Target, Virion structural protein: MAQLALNRFQTETAILTTDDQTIYTAPAGYTGIVLYAHVTNYGSSATTITCKHVRSGTETEIINEANVPVNDAYIPLDGKLVLETNDSFTAKAGAGTTLKIILSILETAN
Starting nanobody, the first best design so far, numbered sequentially: DVQLVESGGGLVQPGGSLRLSCAASESISSFIFMAWYRQGPGEQRELVAVITIGGTTWYADSVKGRFTISRDNAKNMVYLLMSNLRPEDTAVYYCNRGDEDPWGQGTQVTVSS

Backbone model:
Amino acid sequence: MAQLALNRFQTETAILTTDDQTIYTAPAGYTGIVLYAHVTNYGSSATTITCKHVRSGTETEIINEANVPVNDAYIPLDGKLVLETNDSFTAKAGAGTTLKIILSILETAN
Amino acid sequence: DVQLVESGGGLVQPGGSLRLSCAASESISSFIFMAWYRQGPGEQRELVAVITIGGTTWYADSVKGRFTISRDNAKNMVYLLMSNLRPEDTAVYYCNRGDEDPWGQGTQVTVSS
């Protein structure tokens, strides 16, 4: 008999572009709880961060074009974000490729 | 591999409290997750509490409202404050970075009248 892991940890990282990029999608059988998200601007110019919740193609902005200063960080979530099965977290930079994002996720079995 | 040493367990009566400690051999300041697990006799190890690098916490339903996880990065310590303990909390408690080898010896918590 195969067993599902009841809880599992995920860390997702990406270098952001100006196109929307799916950073994480909660897999079948799980709820993804984003416990921490962190955006760093490692470049020489300020830019912006946009993060969205996506469910069945419907996008909801969590943060829209928020400034990320040079050599600084931005925390887009003030608390937990629950992603039900097949929900996604997406992100993009306003310009350039100087933003990196990290998501810390606990997946709990449905 | 980080070495994790659990301590603070013991025998307590129902309704009692204990604070468990986890000492890490390396700086924990960059560890994205720190967690407490427990394993009762003949049971699989279960996740009890999580704290992230940003301080966000999660608790299993069975302990929510009674247990508090915390971390002290300066001392390389993670804690589990357990209150209103019940017999079903009896287990060996382990800390870990998120279900990763190696595991420590754990610390025994026994709740009995």

Structures and outcomes alike are computed, not measured: each mutation was judged by how the interface scores of a structure prediction model shifted.

## Mutant 1: p.Ala35Leu

Ala35 sits in CDR1 of the binder, where its small side chain made only marginal contact with the target's Phe9. The mutation to leucine kept the position nonpolar but made it considerably larger. The mutant is predicted to be damaging, with a large loss against the starting design, which remained the best design so far. The model did not settle on a reliable placement for the binder, so no new contacts can be read. A likely reason is that the extra bulk does not fit at this position.

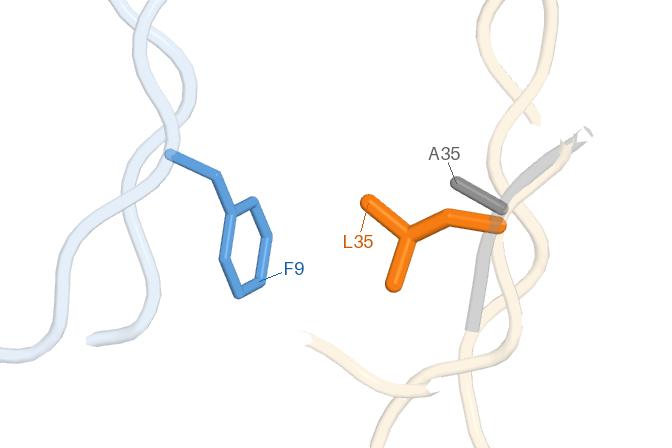
Close-up of p.Ala35Leu beside the target's Phe9, with the old side chain in gray, the new one in orange and the target in blue. Each close-up shows one of several predicted models, with close polar atoms joined by dashes; the text follows the consensus of the predictions, so the two can differ.

## Mutant 2: p.Gly54Arg + p.Thr56Ala

Both positions lie in CDR2. Gly54 came only just within reach of the target's Tyr36. Thr56 did more: its side chain hydrogen-bonded to the backbone of the target's Leu35, and it also lay against Leu35 and Lys80. Arginine brought size and positive charge to position 54, while alanine removed the hydroxyl at position 56. A large predicted loss followed, and the best design so far was unchanged. With no dependable pose, the new contacts are unknown. Losing the threonine hydrogen bond may have contributed, but the pair cannot be separated.

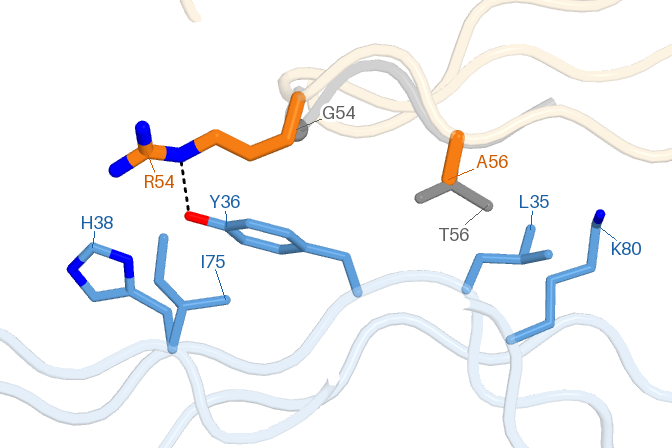
Close-up of p.Gly54Arg + p.Thr56Ala with the target's Leu35, Tyr36, His38, Ile75 and Lys80.

## Mutant 3: p.Thr52Glu

Thr52, in CDR2, rested against the target's Leu35 and Tyr36. Glutamate put a longer, negatively charged side chain in its place. Against the best design so far, still the starting nanobody, this mutation is predicted to be strongly damaging, and it was not carried forward. The model could not place the mutant with any certainty, which leaves its contacts undefined. The probable problem is a charge set beside the nonpolar side chain of Leu35, where it would gain little in return.

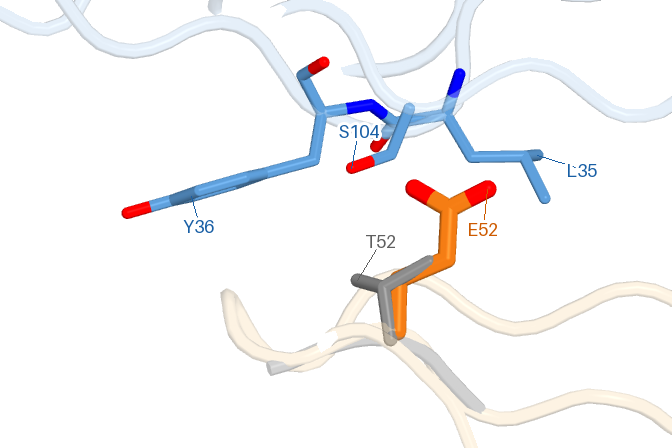
Close-up of p.Thr52Glu, laid onto the earlier design's pose, with the target's Leu35, Tyr36 and Ser104.

## Mutant 4: p.Val50Ile

Val50 opens the CDR2 stretch of the interface and made nonpolar contact with the target's Phe9. Isoleucine is a conservative replacement, equally greasy and larger by a single carbon. Even so, the model predicted a large loss, and valine stayed in the best design so far. No trustworthy arrangement of the mutant emerged. Limited room around position 50 is a plausible reason, though the contacts alone do not explain why so small a change should cost so much.

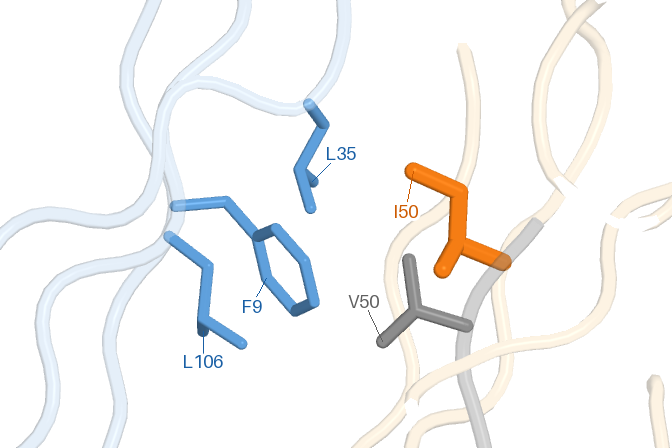
Close-up of p.Val50Ile with the target's Phe9, Leu35 and Leu106.

## Mutant 5: p.Asp99Asn

Asp99 belongs to CDR3 and skirted the edge of the target's Phe9 without making a substantial contact. Asparagine is nearly the same size but carries no negative charge. This mutation is predicted to be damaging, again by a wide margin, so Asp99 was retained in the best design so far. The complex was not modelled with confidence. Aspartate had no strong partner on the target, and its listed contacts do not explain the result.

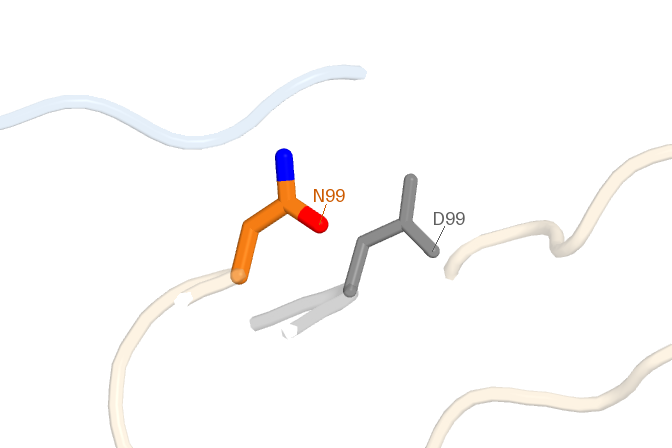
Close-up of p.Asp99Asn, where no target residue is close enough to be drawn.

## Mutant 6: p.Thr52Ala

Here position 52 was changed again, this time to something smaller. Thr52 still lay against the target's Leu35 and Tyr36; alanine removed its hydroxyl and left a single methyl group. The mutation is predicted to be advantageous, a plain gain over the starting design, and p.Thr52Ala was carried forward in the new best design so far. Ala52 kept its contact with Leu35 but gave up the one with Tyr36. Elsewhere, the binder's Phe33 gained contact with Leu35 and its Trp58 with the target's Thr108. A small nonpolar residue may let its neighbors settle better against this surface.

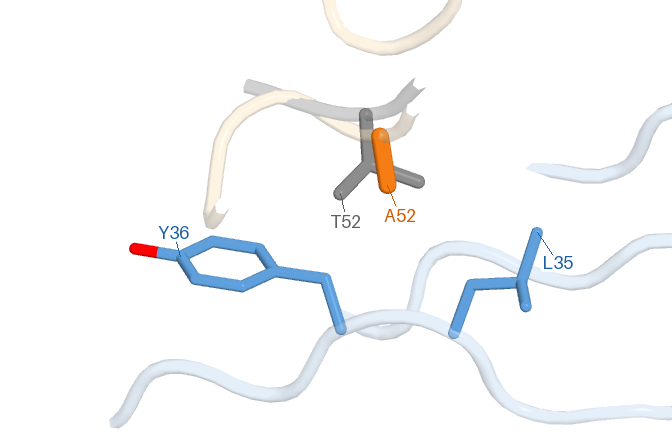
Close-up of p.Thr52Ala with the target's Leu35 and Tyr36.

## Mutant 7: p.Phe33Leu + p.Thr57Ser

Phe33, in CDR1, touched the target's Phe9, Leu35, Ser104 and Ile105. Thr57, in CDR2, held Lys80 through a hydrogen bond from its own backbone. Leucine replaced the aromatic ring with a smaller nonpolar side chain, and serine trimmed a methyl group from threonine. Together they brought a predicted gain, and both entered the best design so far. Leu33 kept Phe9 and Leu35, Ser57 preserved the backbone hydrogen bond to Lys80, and the binder's Val50 newly reached Leu35. Leucine may suit this nonpolar patch with less bulk, but the pair does not show which mutation helped.

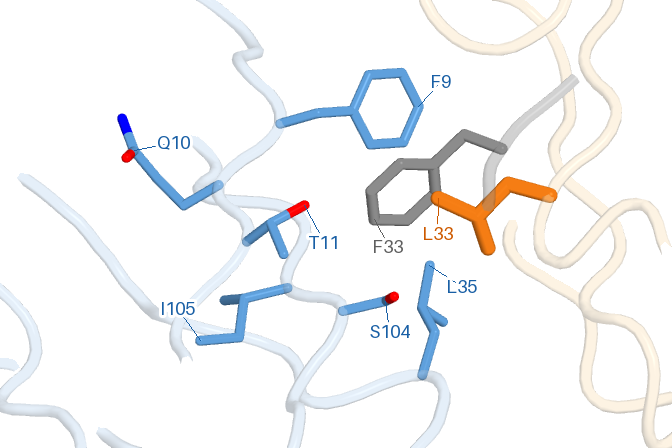
Close-up of p.Phe33Leu with the target's Phe9, Gln10, Thr11, Leu35, Ser104 and Ile105.

## Mutant 8: p.Ala52Gln

Ala52, now part of the best design so far, made a small nonpolar contact with the target's Leu35. Glutamine is uncharged but much longer, and it ends in a polar amide. The model predicted a large loss, and alanine was kept. The mutant's position on the target could not be fixed, so there is no evidence of a new partner for the amide. Size and polarity both count against glutamine beside Leu35, and this single mutation does not tell them apart.

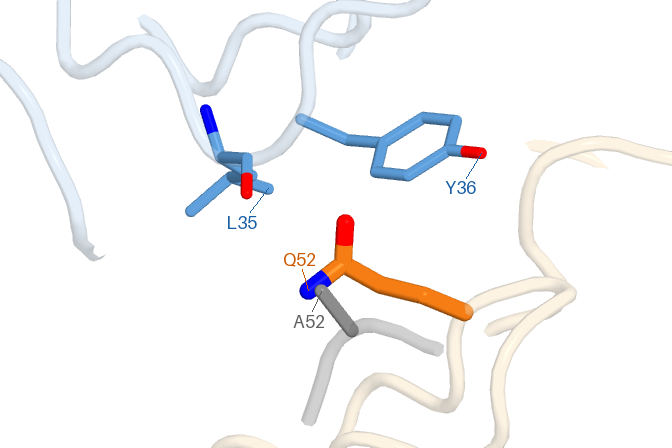
Close-up of p.Ala52Gln with the target's Leu35 and Tyr36.

## Mutant 9: p.Trp58Asn + p.Gly98Leu

Trp58, at the end of CDR2, covered the target's Asn7, Leu106 and Thr108 with its broad aromatic side chain. Gly98, in CDR3, only grazed Phe9. The first mutation exchanged a large ring system for a small polar amide; the second added a branched nonpolar side chain where there had been none. The double mutant is predicted to be badly damaging, and neither mutation was adopted. Its pose was too uncertain to yield contacts. Loss of the tryptophan's nonpolar surface is a reasonable suspect, but leucine at position 98 could also be responsible.

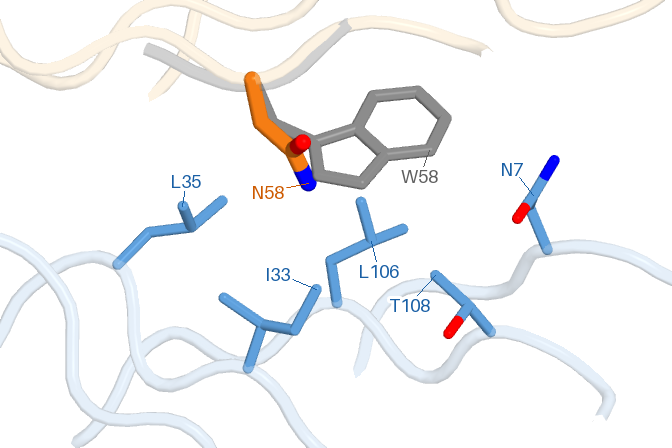
Close-up of p.Trp58Asn, laid onto the earlier design's pose, with the target's Asn7, Ile33, Leu35, Leu106 and Thr108.

## Mutant 10: p.Ile32Met + p.Val50Leu

Ile32, in CDR1, lay against the target's Tyr36, while Val50 contacted Phe9 and Leu35. Both replacements stayed nonpolar: methionine is longer and more flexible than isoleucine, and leucine is one carbon larger than valine. Against the best design so far, the pair brought a large predicted loss and was set aside. The modelled binding position was unreliable, leaving the fate of both contacts open. Greater size at position 50 may again have been unwelcome, although methionine's share cannot be isolated.

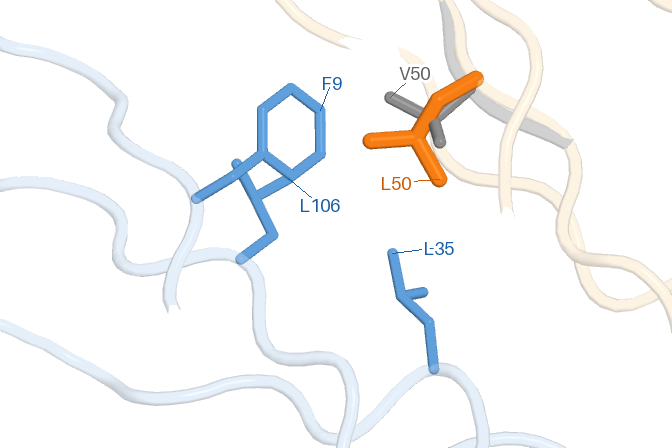
Close-up of p.Val50Leu, laid onto the earlier design's pose, with the target's Phe9, Leu35 and Leu106.

## Mutant 11: p.Ile32Glu + p.Thr56Asn

Ile32 supplied a nonpolar contact to the target's Tyr36. Thr56, by this stage, lay against Gly79 and Lys80. The mutations introduced a negative charge at position 32 and a larger polar amide at position 56. A large loss was predicted, and the best design so far stood. This time there were contacts to read, but in a different pose: Glu32 formed a salt bridge with the target's Lys100 and also touched Tyr42, while Asn56 came only marginally near Ile15. The new charge may have favored the lysine over the original nonpolar site, and the computed salt bridge did not make up for the change.

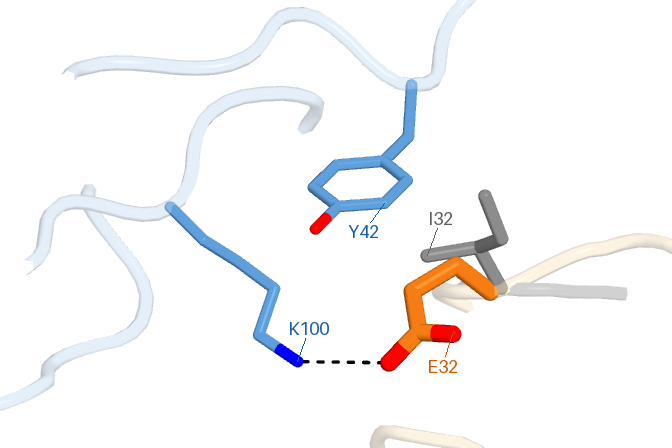
Close-up of p.Ile32Glu, with the old binder laid onto the new pose, and the target's Tyr42 and Lys100.

## Mutant 12: p.Leu33Val + p.Trp58Leu

Leu33 touched the target's Phe9 and Leu35, and Trp58 covered Asn7, Leu106 and Thr108. Both mutations kept the side chains nonpolar but made them smaller. The result was a plain predicted loss, less severe than a large one, and leucine and tryptophan were both retained. Val33 still met Phe9 but no longer Leu35. Leu58 lost all three of the tryptophan's contacts and touched the target's Ile33 and Lys80 instead. Reduced nonpolar coverage probably hurt, with the two contributions unresolved.

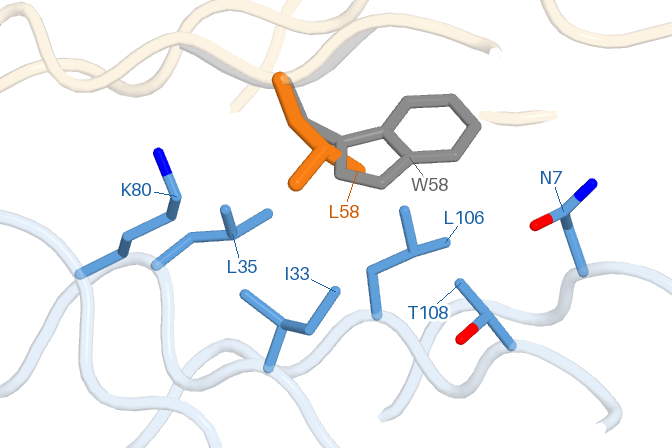
Close-up of p.Trp58Leu with the target's Asn7, Ile33, Leu35, Lys80, Leu106 and Thr108.

## Mutant 13: p.Gly98Phe

Gly98, in CDR3, had no side chain with which to do more than brush the target's Phe9. Phenylalanine offered a large aromatic ring at the same position, in principle a partner for Phe9. Tested alone against the best design so far, it is predicted to be strongly damaging, and glycine was kept. The model found no convincing placement that would show the two rings meeting. The likely difficulty is bulk: a full ring may need more room than this position allows.

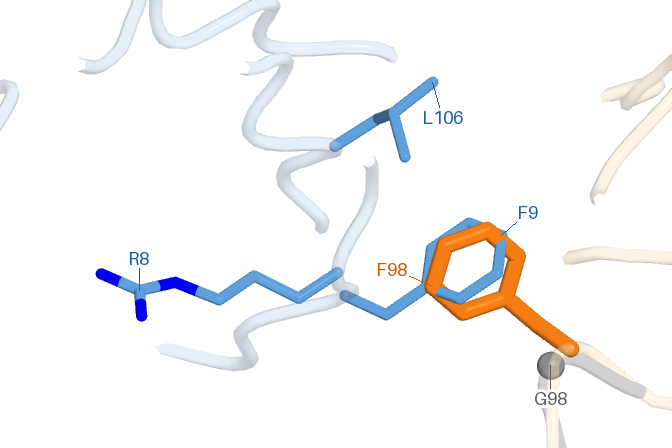
Close-up of p.Gly98Phe, laid onto the earlier design's pose, with the target's Arg8, Phe9 and Leu106.

## Mutant 14: p.Leu33Phe + p.Gly98Phe

This mutant combined the CDR3 mutation just described with a return to the original phenylalanine at position 33. In the best design so far, Leu33 contacted the target's Phe9 and Leu35, and Gly98 touched Phe9 only lightly. The double mutant carried a large predicted loss, and neither mutation was kept. Its contacts could not be assigned with confidence. Because p.Gly98Phe alone had already brought a large loss, this result says little about phenylalanine at position 33.

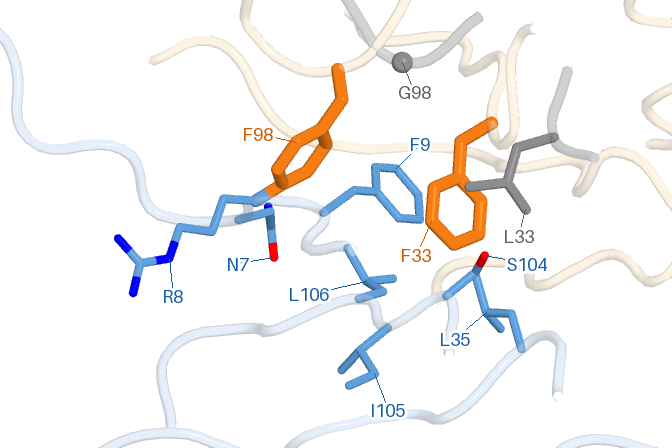
Close-up of p.Leu33Phe + p.Gly98Phe with the target's Asn7, Arg8, Phe9, Leu35, Ser104, Ile105 and Leu106.

## Mutant 15: p.Ile53Val + p.Gly98Ala

Ile53, in CDR2, made nonpolar contact with the target's Tyr36; Gly98 still barely met Phe9. Valine trimmed one carbon from the first side chain, and alanine added a single methyl group at the second. The pair is predicted to be advantageous, a plain gain, and both mutations were carried forward into the best design so far. Val53 held on to Tyr36, and Ala98 made a fuller contact with Phe9. That small nonpolar addition is a plausible source of benefit, but valine's part was not tested separately.

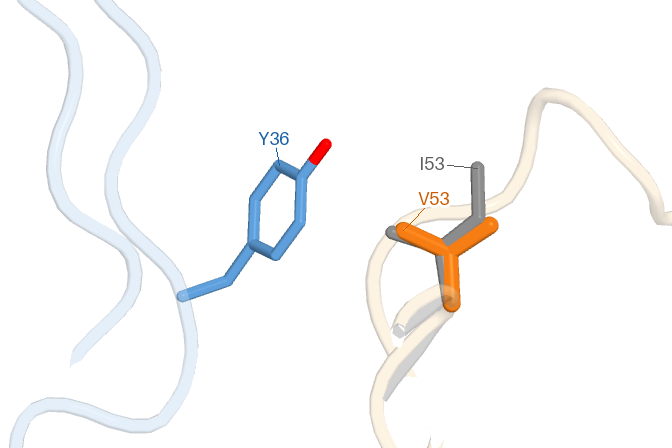
Close-up of p.Ile53Val with the target's Tyr36.

## Mutant 16: p.Val50Trp

Val50 contacted the target's Phe9 and Leu35 from the middle of the interface. Tryptophan replaced this compact side chain with the largest one available, still mostly nonpolar. Set against the best design so far, the mutation brought a large predicted loss, and valine was retained. No credible pose came with it, so any contacts of the new ring remain unknown. Excess size is the simplest explanation, in keeping with the earlier results for isoleucine and leucine here.

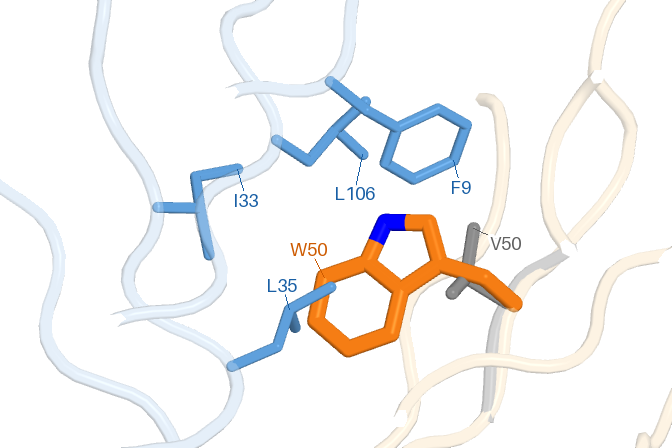
Close-up of p.Val50Trp, laid onto the earlier design's pose, with the target's Phe9, Ile33, Leu35 and Leu106.

## Mutant 17: p.Leu33Tyr + p.Val53Asn

In the best design so far, Leu33 touched the target's Phe9, Leu35 and Ser104, and Val53 lay against Tyr36. Tyrosine brought a larger aromatic side chain with a hydroxyl, and asparagine exchanged a nonpolar side chain for a polar one. The model predicted a severe loss, and both original residues stayed. It gave no firm position for the mutant, so new contacts cannot be named. Added polarity at two nonpolar contact points may be to blame, though the mutations were not tested apart.

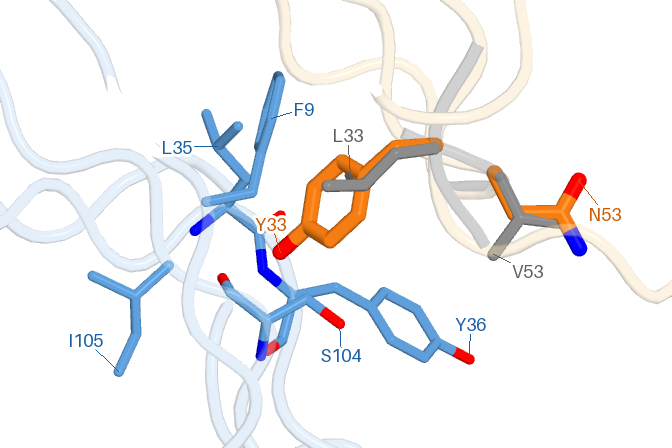
Close-up of p.Leu33Tyr + p.Val53Asn, laid onto the earlier design's pose, with the target's Phe9, Leu35, Tyr36, Ser104 and Ile105.

## Mutant 18: p.Gly54Trp + p.Ala98Phe

Gly54 sat at the margin of the target's Tyr36, while Ala98 made a small nonpolar contact with Phe9. Both mutations added large aromatic side chains, one in CDR2 and one in CDR3. Together they are predicted to be highly damaging, and the best design so far did not change. The arrangement at the interface was left unresolved. Bulk at position 98 is a likely contributor, since phenylalanine there had brought a large loss from glycine too; the effect of Trp54 remains unclear.

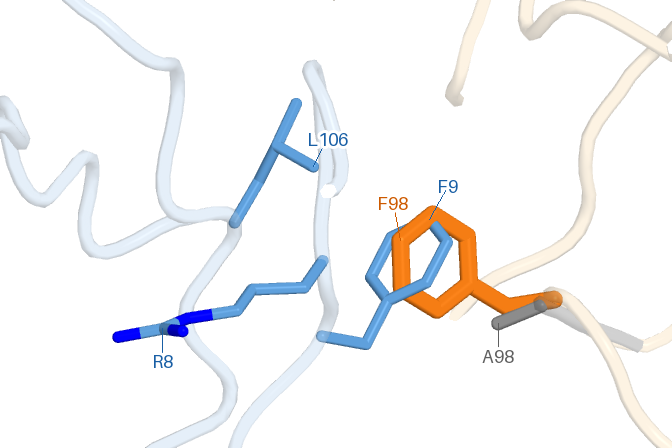
Close-up of p.Ala98Phe, laid onto the earlier design's pose, with the target's Arg8, Phe9 and Leu106.

## Mutant 19: p.Val53Pro + p.Ala98Ser

Val53 contacted the target's Tyr36, and Ala98 contacted Phe9. Proline is nonpolar but restricts the backbone, while serine is close to alanine in size and adds a hydroxyl. Measured against the best design so far, the pair brought a large predicted loss, and neither mutation was adopted. The mutant had no well-defined pose from which to read contacts. Proline's rigidity in the CDR2 loop may be the cause, but a penalty for the polar serine cannot be excluded.

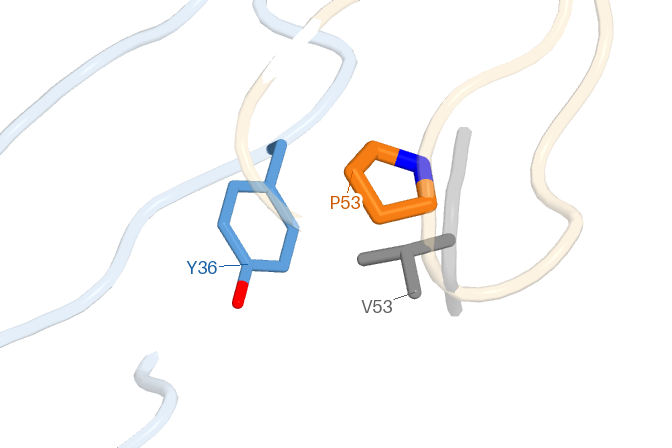
Close-up of p.Val53Pro with the target's Tyr36.

## The overall best design

The best design overall was the one reached with p.Ile53Val + p.Gly98Ala. It also carries p.Phe33Leu, p.Thr52Ala and p.Thr57Ser, and it is predicted to be a large improvement on the starting nanobody. Its sequence: DVQLVESGGGLVQPGGSLRLSCAASESISSFILMAWYRQGPGEQRELVAVIAVGGTSWYADSVKGRFTISRDNAKNMVYLLMSNLRPEDTAVYYCNRADEDPWGQGTQVTVSS

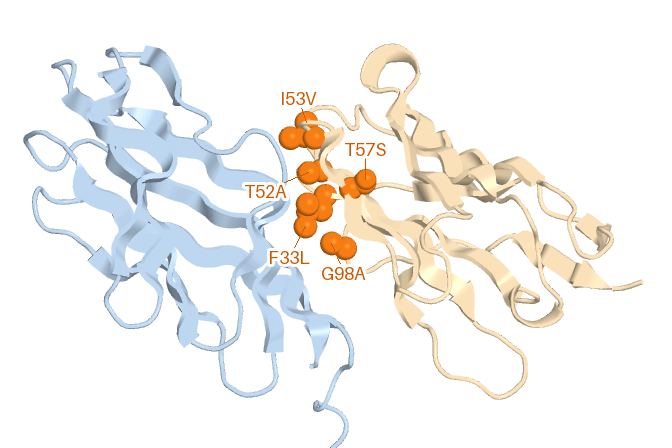
The whole final complex, with the target in pale blue, the binder in pale orange and the side chains that differ from the start as orange spheres.

## What this target wants from a binder

The predictions favor a compact, mostly nonpolar surface against the target's Phe9, Leu35, Tyr36 and Leu106. At the center, binder position 50 wants valine: isoleucine and tryptophan each brought a large loss alone, and leucine did so in a pair. Position 52 wants something small, with alanine favored over threonine, glutamate and glutamine.

Leucine at position 33 serves Phe9 and Leu35, though its benefit was seen only alongside p.Thr57Ser. Position 58 appears to want tryptophan, which covers Asn7, Leu106 and Thr108; asparagine and leucine lost, but always with a second mutation. Leu47 in the framework touches Asn7, Phe9 and Leu106 and was never varied, so keeping it is the cautious choice.

Against Tyr36, the favored design uses isoleucine at position 32 and valine at position 53. Polar or charged replacements there coincided with losses, but only in pairs. Near Lys80, position 57 contributes a backbone hydrogen bond that survived the change from threonine to serine, and Thr56 adds contacts with Gly79 and Lys80.

Position 98 favors a very small residue. Alanine touches Phe9 and came with a gain, shared with p.Ile53Val, whereas phenylalanine was damaging on its own. Leucine and serine also lost there, each in an unresolved pair.

The main things to avoid are added bulk at positions 35, 50 and 98, and charge or a long polar side chain at position 52. Asp99 is also best left alone, although its contacts do not show why.